Side-chain replacements in a minibinder against a HEAT repeat protein

The binder covers a largely helical surface of a HEAT repeat-containing protein from Bacillota, where exposed nonpolar side chains lie among charged and polar ones.

Target sequence: MKRLDKDKLIREVREKGIEITNINDLMKINKKYRDLVPIILKHLNEVTDESDKEFLIRCLGVKGFDEAAKPLIDEFYKSNNVSYKWAIGNSLSIISSSEALPELIKIVQEKEHGIARQMIVDGLGAYKTEEVKSVLVNLLKDDKVVGHAISGIAKTGDKSLIKYIEPFTNHKISWIRNEARKAIKKLEKE

Starting binder, 65 residues: MLTRKEVKERLKELKKIIEEAAKKGELDKEEAKLYRKILDEALKYPNFFPLPDAIFSVRIYADNR

Predicted complex (target, then binder):
């Protein structure tokens, strides 16, 4: 029943010297505004309305908002709401925290999370480590995340992984075939 | 960087693709429900919704965050 106090959040943002007139302007912030992370997290802890929580989660999805990564992982584990968990994973993939990588690798291998892992899987490709590459290749066997594993592999830029994607160009599901073709094309251009 | 109009047109296109995939049985019911919700929310806020750089065959991207 607790809703986001929009007026309070707007005042707190303005106190940091950031001019906004509408709460939705928070969807445009960038890493320059990392001082907002503790403020947004405080509101996230106070709100129970699911839509308001997802809005705050998406506001934290900024490359360089590293301090949000661990709290977001905590929120992921606390929830059994697929949409909320997926939104968290989406923000984590954009944040791309180096410090959170071990926990993200753990989450994607916990199959009980199902499709909520999709964006975390996709985002792993940006780390480009050999461990990430191995995890992504193994996730090609997981029907809940296979399309995102293909996309993640493409983000690694590693042409040697094309051989693992090639079978998916003949997959029975059309959007998986499309993801595979796009991934191979991207990797070949590197 | 996509313009506001381009983001809205892309979101409508993605919604059509999602509905077609769901009709074909190429998305399970949980996935279809999730993706519809995401796209409906993004269409409600086309100017401000951060589209992920993320991927299923129907990609939704936000500009520079």
């Amino acid at each position: 029943m607790k809703r986001l106090d929009k007026d309070k959040l707007i005042r707190e943002v303005r106190e940091k010297g950031i001019e906004i007139t509408n709460i939705n302007d928070l969807m445009k912030i960038n890493k320059k505004y990392r001082d907002l992370v503790p403020i947004i997290l405080k509101h996230l802890n106070e709100v129970t309305d699911e839509s308001d929580k997802e809005f705050l989660i998406r506001c934290l999805g900024v490359k360089g908002f590293d301090e949000a990564a661990k709290p977001l992982i905590d929120e992921f584990y606390k929830s059994n709401n697929v949409s909320y968990k997926w939104a968290i994973g989406n923000s984590l993939s954009i944040i791309s925290s180096s410090e959170a990588l071990p926990e993200l690798i753990k989450i994607v291998q916990e199959k009980e999370h199902g499709i909520a892992r999709q964006m975390i899987v996709d985002g792993l490709g940006a780390y480009k480590t050999e461990e990430v590459k191995s995890v992504l290749v193994n996730l090609l066997k997981d029907d809940k995340v296979v399309g995102h594993a293909i996309s993640g592999i493409a983000k690694t830029g590693d042409k040697s992984l094309i051989k693992y994607i090639e079978p998916f160009t003949n997959h029975k599901i059309s959007w998986i075939r499309n993801e595979a073709r796009k991934a191979i094309k991207k990797l070949e251009k590197e | 960087m996509l313009t506001r109009k381009e983001v809205k047109e892309r979101l409508k296109e993605l919604k059509k693709i999602i509905e077609e995939a769901a009709k074909k049985g190429e998305l399970d019911k949980e996935e279809a429900k999730l993706y519809r919700k995401i796209l409906d929310e993004a269409l409600k806020y086309p100017n401000f919704f951060p589209l992920p750089d993320a991927i299923f065959s129907v990609r939704i991207y936000a500009d520079n965050r």

All structures and binding outcomes here come from computation, not measurement. Each variant is compared with the baseline, the best design so far. Replaced residues belong to the binder, and the partners they contact belong to the target.

1. Ile38→Lys alters a second-helix residue resting on the target's Trp86, while Pro46→Ala and Ala54→Glu alter loop residues, of which only Ala54 grazes the target, at Asn90 and Met119. The combination is predicted to impair binding severely. No reliable pose emerges, leaving the cause unclear.

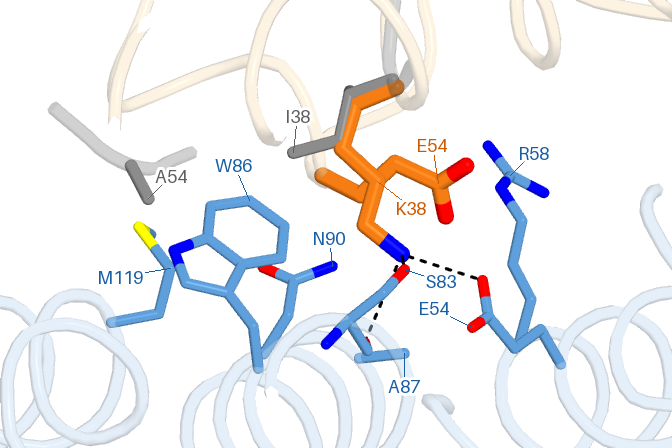
Ile38→Lys and Ala54→Glu near the target's Trp86, Asn90 and Met119, with old side chains gray, new ones orange and target residues blue. Only one of the repeated predictions is pictured each time, with dashes for its possible hydrogen bonds; only those that persist from model to model count as bonds in the text.

2. Ile38→Lys now accompanies Pro50→Ala, in a loop that touches Met27. This is expected to hurt. Lys38 forms a salt bridge with Glu54 and hydrogen-bonds to Ser83, but approaches the positive Arg58. The pose shifts, the binder's Lys37 loses its bonds to Glu54 and Ser83, and Ala50 loses Met27, so the lysine's gains may be offset.

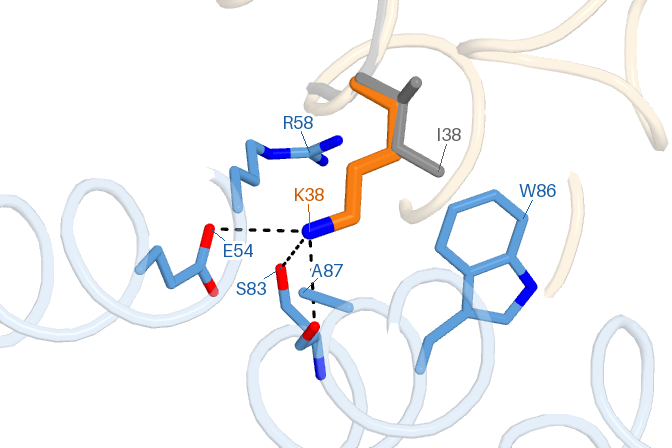
Ile38→Lys near the target's Glu54, Arg58, Ser83 and Trp86.

3. Glu26→Asn shortens a loop residue hydrogen-bonded to Ser174 and Trp175. Glu30→Phe and Tyr35→Leu alter helix contacts with Ile115 and Gln118, respectively. Together they are expected to hurt greatly. The binder has no dependable placement, possibly because hydrogen bonds are disturbed at separate sites.

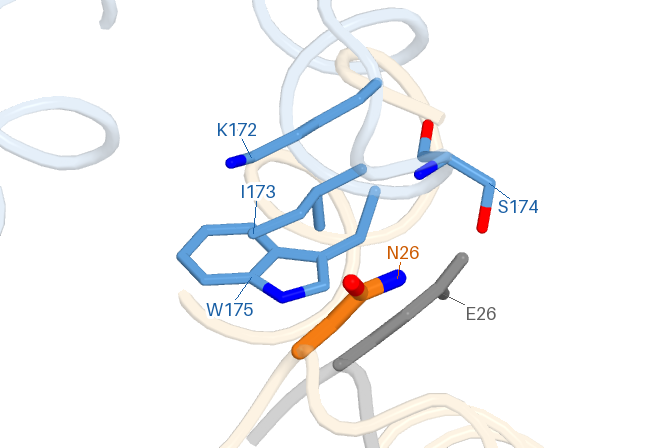
Glu26→Asn, overlaid on the earlier pose, near the target's Ile173, Ser174 and Trp175.

4. Glu30→Asn, Glu41→Leu and Phe48→His change residues lying, respectively, on Ile115, near the like-charged Glu54, and against Asn24, Met27 and Lys28. Binding is predicted to be sharply impaired. With the pose uncertain, no single replacement can be blamed.

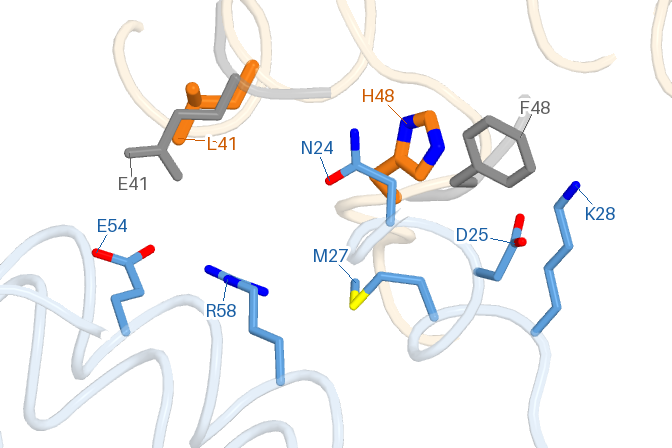
Phe48→His and Glu41→Leu near the target's Asn24, Met27, Lys28 and Glu54.

5. Leu34→Gln puts a polar group where leucine packs against Ser83, Trp86 and Ile115, and Tyr35→Phe removes a hydroxyl from the residue bonded to Gln118. The pair is expected to hurt badly. No credible complex results, plausibly because both nonpolar packing and a hydrogen bond suffer.

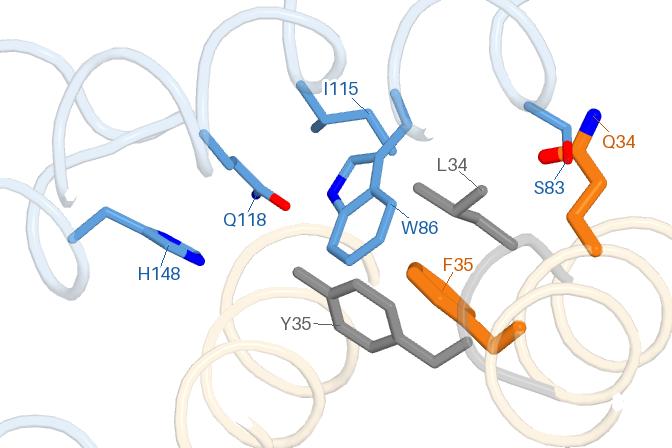
Leu34→Gln and Tyr35→Phe near the target's Trp86, Ile115 and Gln118.

6. Asp28→Glu lengthens the loop acid paired with Lys144, and Tyr45→Met replaces a ring that brushes Asn24. Predicted binding is essentially unchanged, and the baseline stays. Glu28 keeps the salt bridge, suggesting that either acid serves, while Met45 makes no lasting contact.

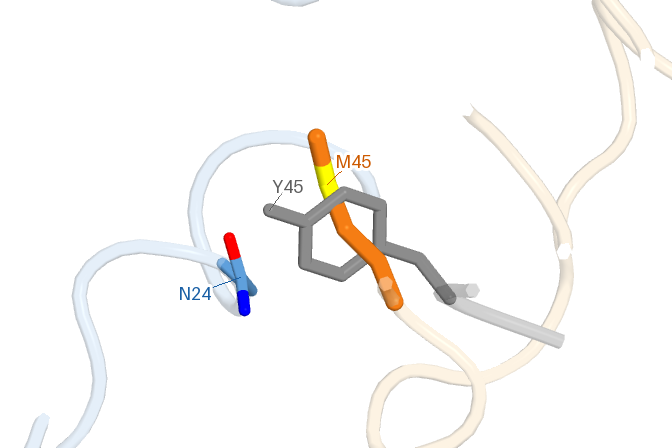
Tyr45→Met near the target's Asn24.

7. Lys24→Arg changes a first-helix residue grazing Ser174, and Phe48→Pro removes the ring on Asn24, Met27 and Lys28. These are expected neither to help nor to hurt, and are not kept. Neither new residue holds the target, and the binder's Pro50 leaves Met27, so this edge appears dispensable here.

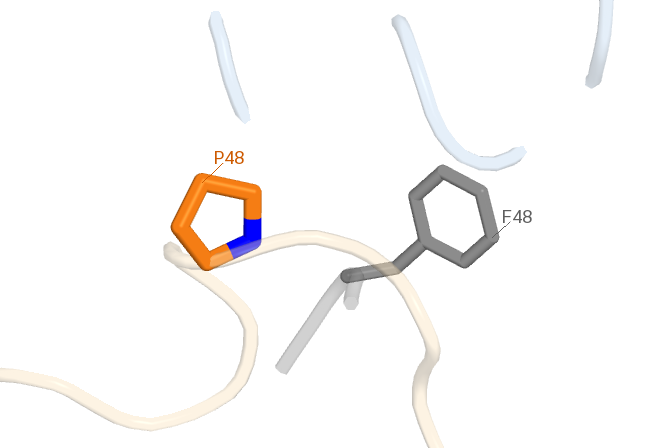
Phe48→Pro, with the old binder overlaid on the new pose and no target residue close enough to draw.

8. Ser57→Ile and Tyr61→Met alter third-helix positions with no persistent target contact. The variant is predicted to improve binding and becomes the baseline. Ile57 only brushes Trp86, and Met61 Trp175, but the pose shifts: the binder's Asp53 gains a salt bridge with Arg58, and its Lys44 a hydrogen bond to Ser51. The benefit may come from this reseating.

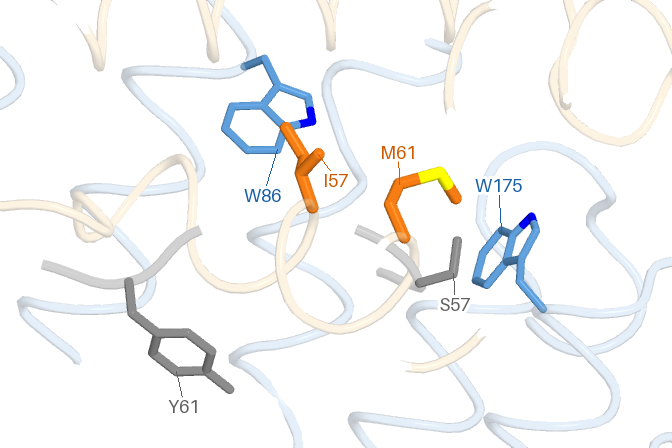
Ser57→Ile and Tyr61→Met near the target's Trp86 and Trp175, with the old binder overlaid on the new pose.

9. Leu34→Met changes the contact with Ser83, Trp86 and Ile115, Glu41→Asp shortens the acid near Glu54, and Ile57→Met replaces the residue brushing Trp86. A large impairment of binding is predicted. Met34 and Asp41 keep the same neighbours, but Met57 disengages, and the shifted binder loses contacts with Ser51, Asn24 and Lys28. Side-chain shape may matter even when chemistry is conserved.

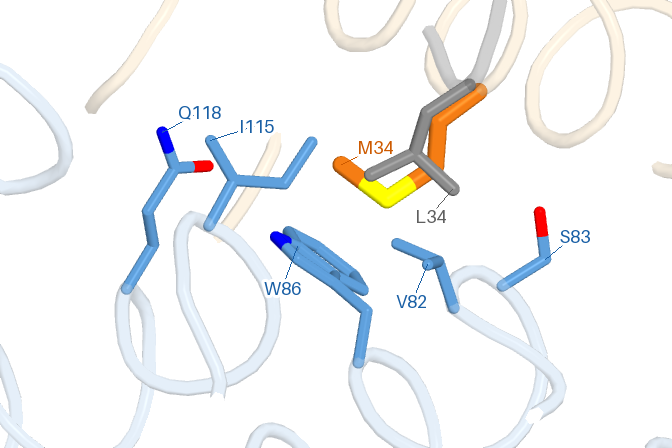
Leu34→Met near the target's Ser83, Trp86 and Ile115.

10. Glu26→Gln alters the contact with Ile173, Ser174 and Trp175, Glu31→Thr that with Ile115 and Gln118, and Lys44→Ala that with Ser51. They are expected to hurt. Gln26 and Thr31 still form hydrogen bonds but no longer pack, and Ala44 loses Ser51. These losses probably outweigh new contacts from the binder's Tyr35 to Trp86 and His148.

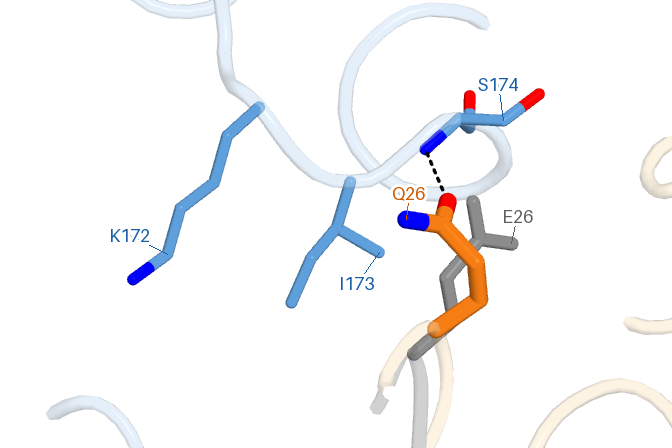
Glu26→Gln near the target's Lys172, Ile173 and Ser174.

11. Asp53→Leu and Asp63→Gln neutralize acids paired with Arg58 and Lys182, respectively. This is predicted to impair binding. Leu53 packs against Trp86 and Gln63 against Asn178, which apparently cannot compensate for the lost salt bridges.

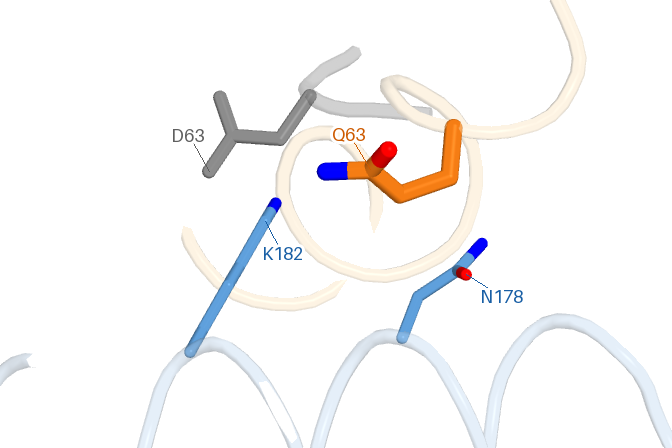
Asp63→Gln near the target's Asn178 and Lys182, with the old binder overlaid on the new pose.

12. Glu31→Gln changes the contact with Ile115 and Gln118, Ile38→Tyr enlarges the residue on Trp86, and Tyr45→Ile removes a ring now lying on Asn24, Met27 and Phe55. The set is expected to hurt substantially. Gln31 keeps its partners and Tyr38 adds Arg58 and Ser83, but Ile45 only skims Asn24, and the binder's Tyr35 and Lys44 lose hydrogen bonds. The bulkier Tyr38 may disturb its helix's fit, although it is not tested alone.

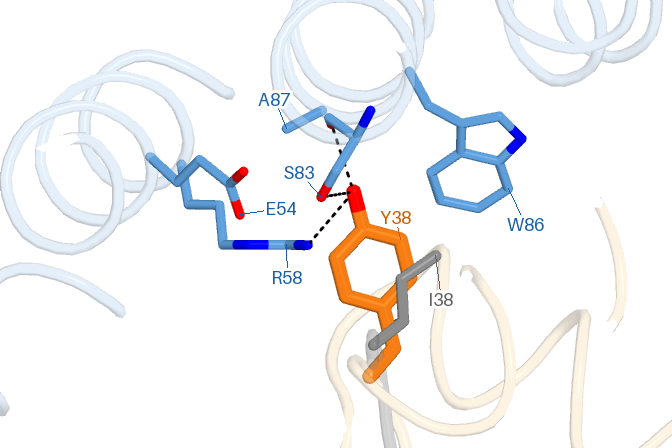
Ile38→Tyr near the target's Arg58, Ser83 and Trp86.

13. Leu34→Phe and Ile38→Val resize residues on Trp86, while Lys37→Phe removes the charge paired with Glu50 and Glu54. Binding is predicted to be heavily impaired. No trustworthy pose is found; crowding and lost salt bridges are both plausible causes.

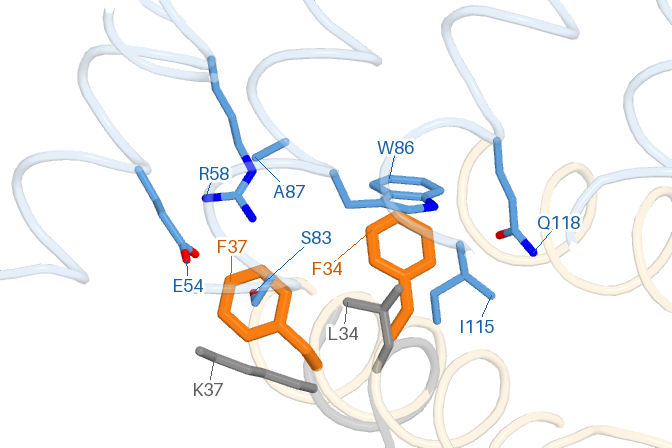
Leu34→Phe and Lys37→Phe, overlaid on the earlier pose, near the target's Glu54, Ser83 and Trp86.

14. Pro52→Tyr replaces a loop residue grazing Asn90 and Ile94, and Asp53→Asn neutralizes the partner of Arg58. The pair is expected to hurt. Tyr52 finds no steady partner, and Asn53 only brushes Asn90, Ile94 and Met119. The binder's Glu41 takes over Arg58, but its Asp63 loses Lys182. As in variant 11, the charge at position 53 seems useful.

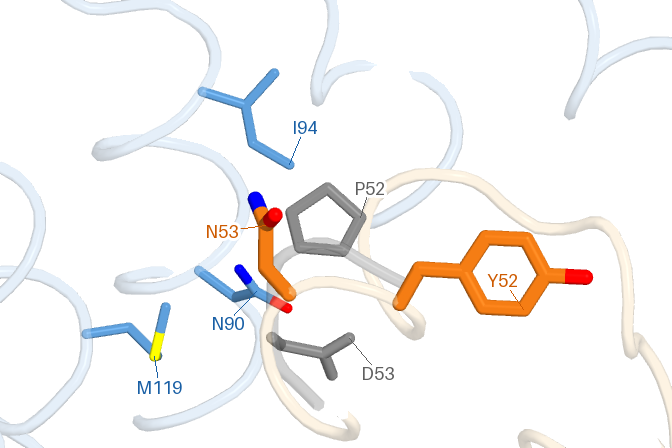
Asp53→Asn and Pro52→Tyr near the target's Asn90, Ile94 and Met119, with the old binder overlaid on the new pose.

15. Leu34→Lys brings charge to the contact with Trp86 and Ile115, and Asn64→Asp alters a third-helix residue packed against Trp175 and hydrogen-bonded to Asn178. These are expected to hurt severely. The pose is unresolved, perhaps because lysine is costly to bury among nonpolar groups.

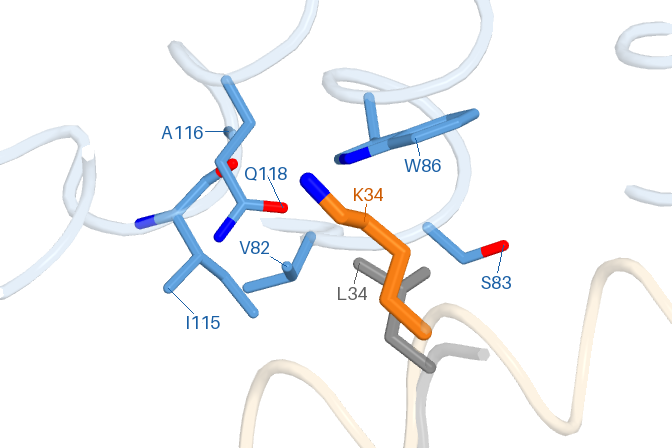
Leu34→Lys, overlaid on the earlier pose, near the target's Ser83, Trp86 and Ile115.

16. Ala21→Leu enlarges a first-helix residue with no stable contact, Ile38→Lys changes the residue on Trp86, and Asn64→Gly removes the side chain meeting Trp175 and Asn178. The variant is predicted to improve binding greatly and becomes the baseline. Leu21 grazes Ser174, Gly64 disengages, and the binder's Ile57 settles against Trp86. Lys38 bonds to Glu54 and Ser83 as in variant 2, but now also packs against Trp86 and avoids Arg58. That fit may explain the difference, though the replacements cannot be credited separately.

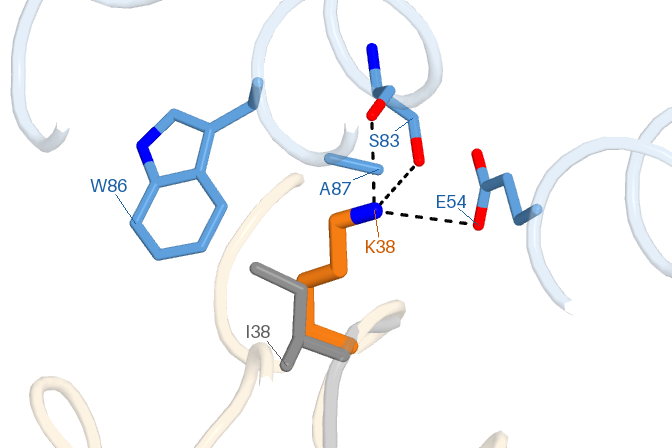
Ile38→Lys near the target's Glu54, Ser83 and Trp86.

17. Leu51→His replaces a loop residue lying on Met27 and Arg58, and Ala54→Glu adds charge at a position now without steady contact. This is expected to hurt considerably. Neither new residue engages the target, hydrogen bonds to Ser51 disappear, and the binder's Lys38 nears Arg58. Lost leucine packing and charge repulsion may both contribute.

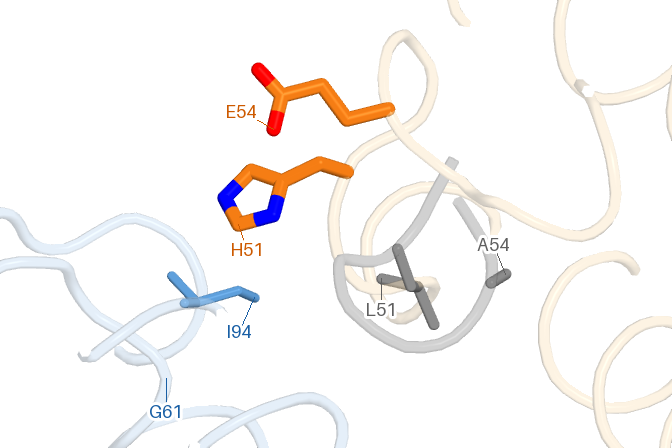
Leu51→His and Ala54→Glu near the target's Gly61 and Ile94, with the old binder overlaid on the new pose.

The best design is variant 16, which carries Ala21→Leu, Ile38→Lys, Ser57→Ile, Tyr61→Met and Asn64→Gly. It has a confidently modelled interface and is predicted to bind far better than the starting design.

Final sequence: MLTRKEVKERLKELKKIIEELAKKGELDKEEAKLYRKKLDEALKYPNFFPLPDAIFIVRIMADGR

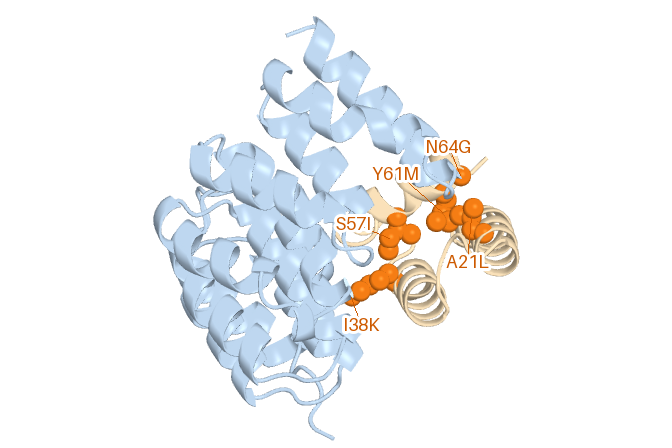
The final complex, with the target pale blue, the binder pale orange and side chains differing from the start as orange spheres.

The predictions favor a nonpolar centre surrounded by matched charges and hydrogen bonds. The binder's Leu34 and Ile57 cover the target's Trp86, with Leu34 also reaching Ile115. The binder's Leu51 rests on Met27, Phe56 on Met119 and His148, and Ile60 on Trp175, although the last two positions are never varied.

Around this centre, the favored design has lysines at binder positions 37 and 38 for the target's Glu50 and Glu54, and acids at 28, 53 and 63 for Lys144, Arg58 and Lys182. The binder's Glu26 hydrogen-bonds to Ser174 and Trp175, its Glu31 and Tyr35 to Gln118, and its Lys44 to Ser51. Lysine at 38 is favored only in context, apparently when it lies along Trp86 and clear of Arg58.

Since every variant combines replacements, the cautions apply to patterns. The predictions disfavor variants that replace Leu34, remove the hydroxyl of Tyr35, neutralize Asp53 or put glutamate at binder position 54. Positions 28, 45 and 48 appear more tolerant, at least in the starting design.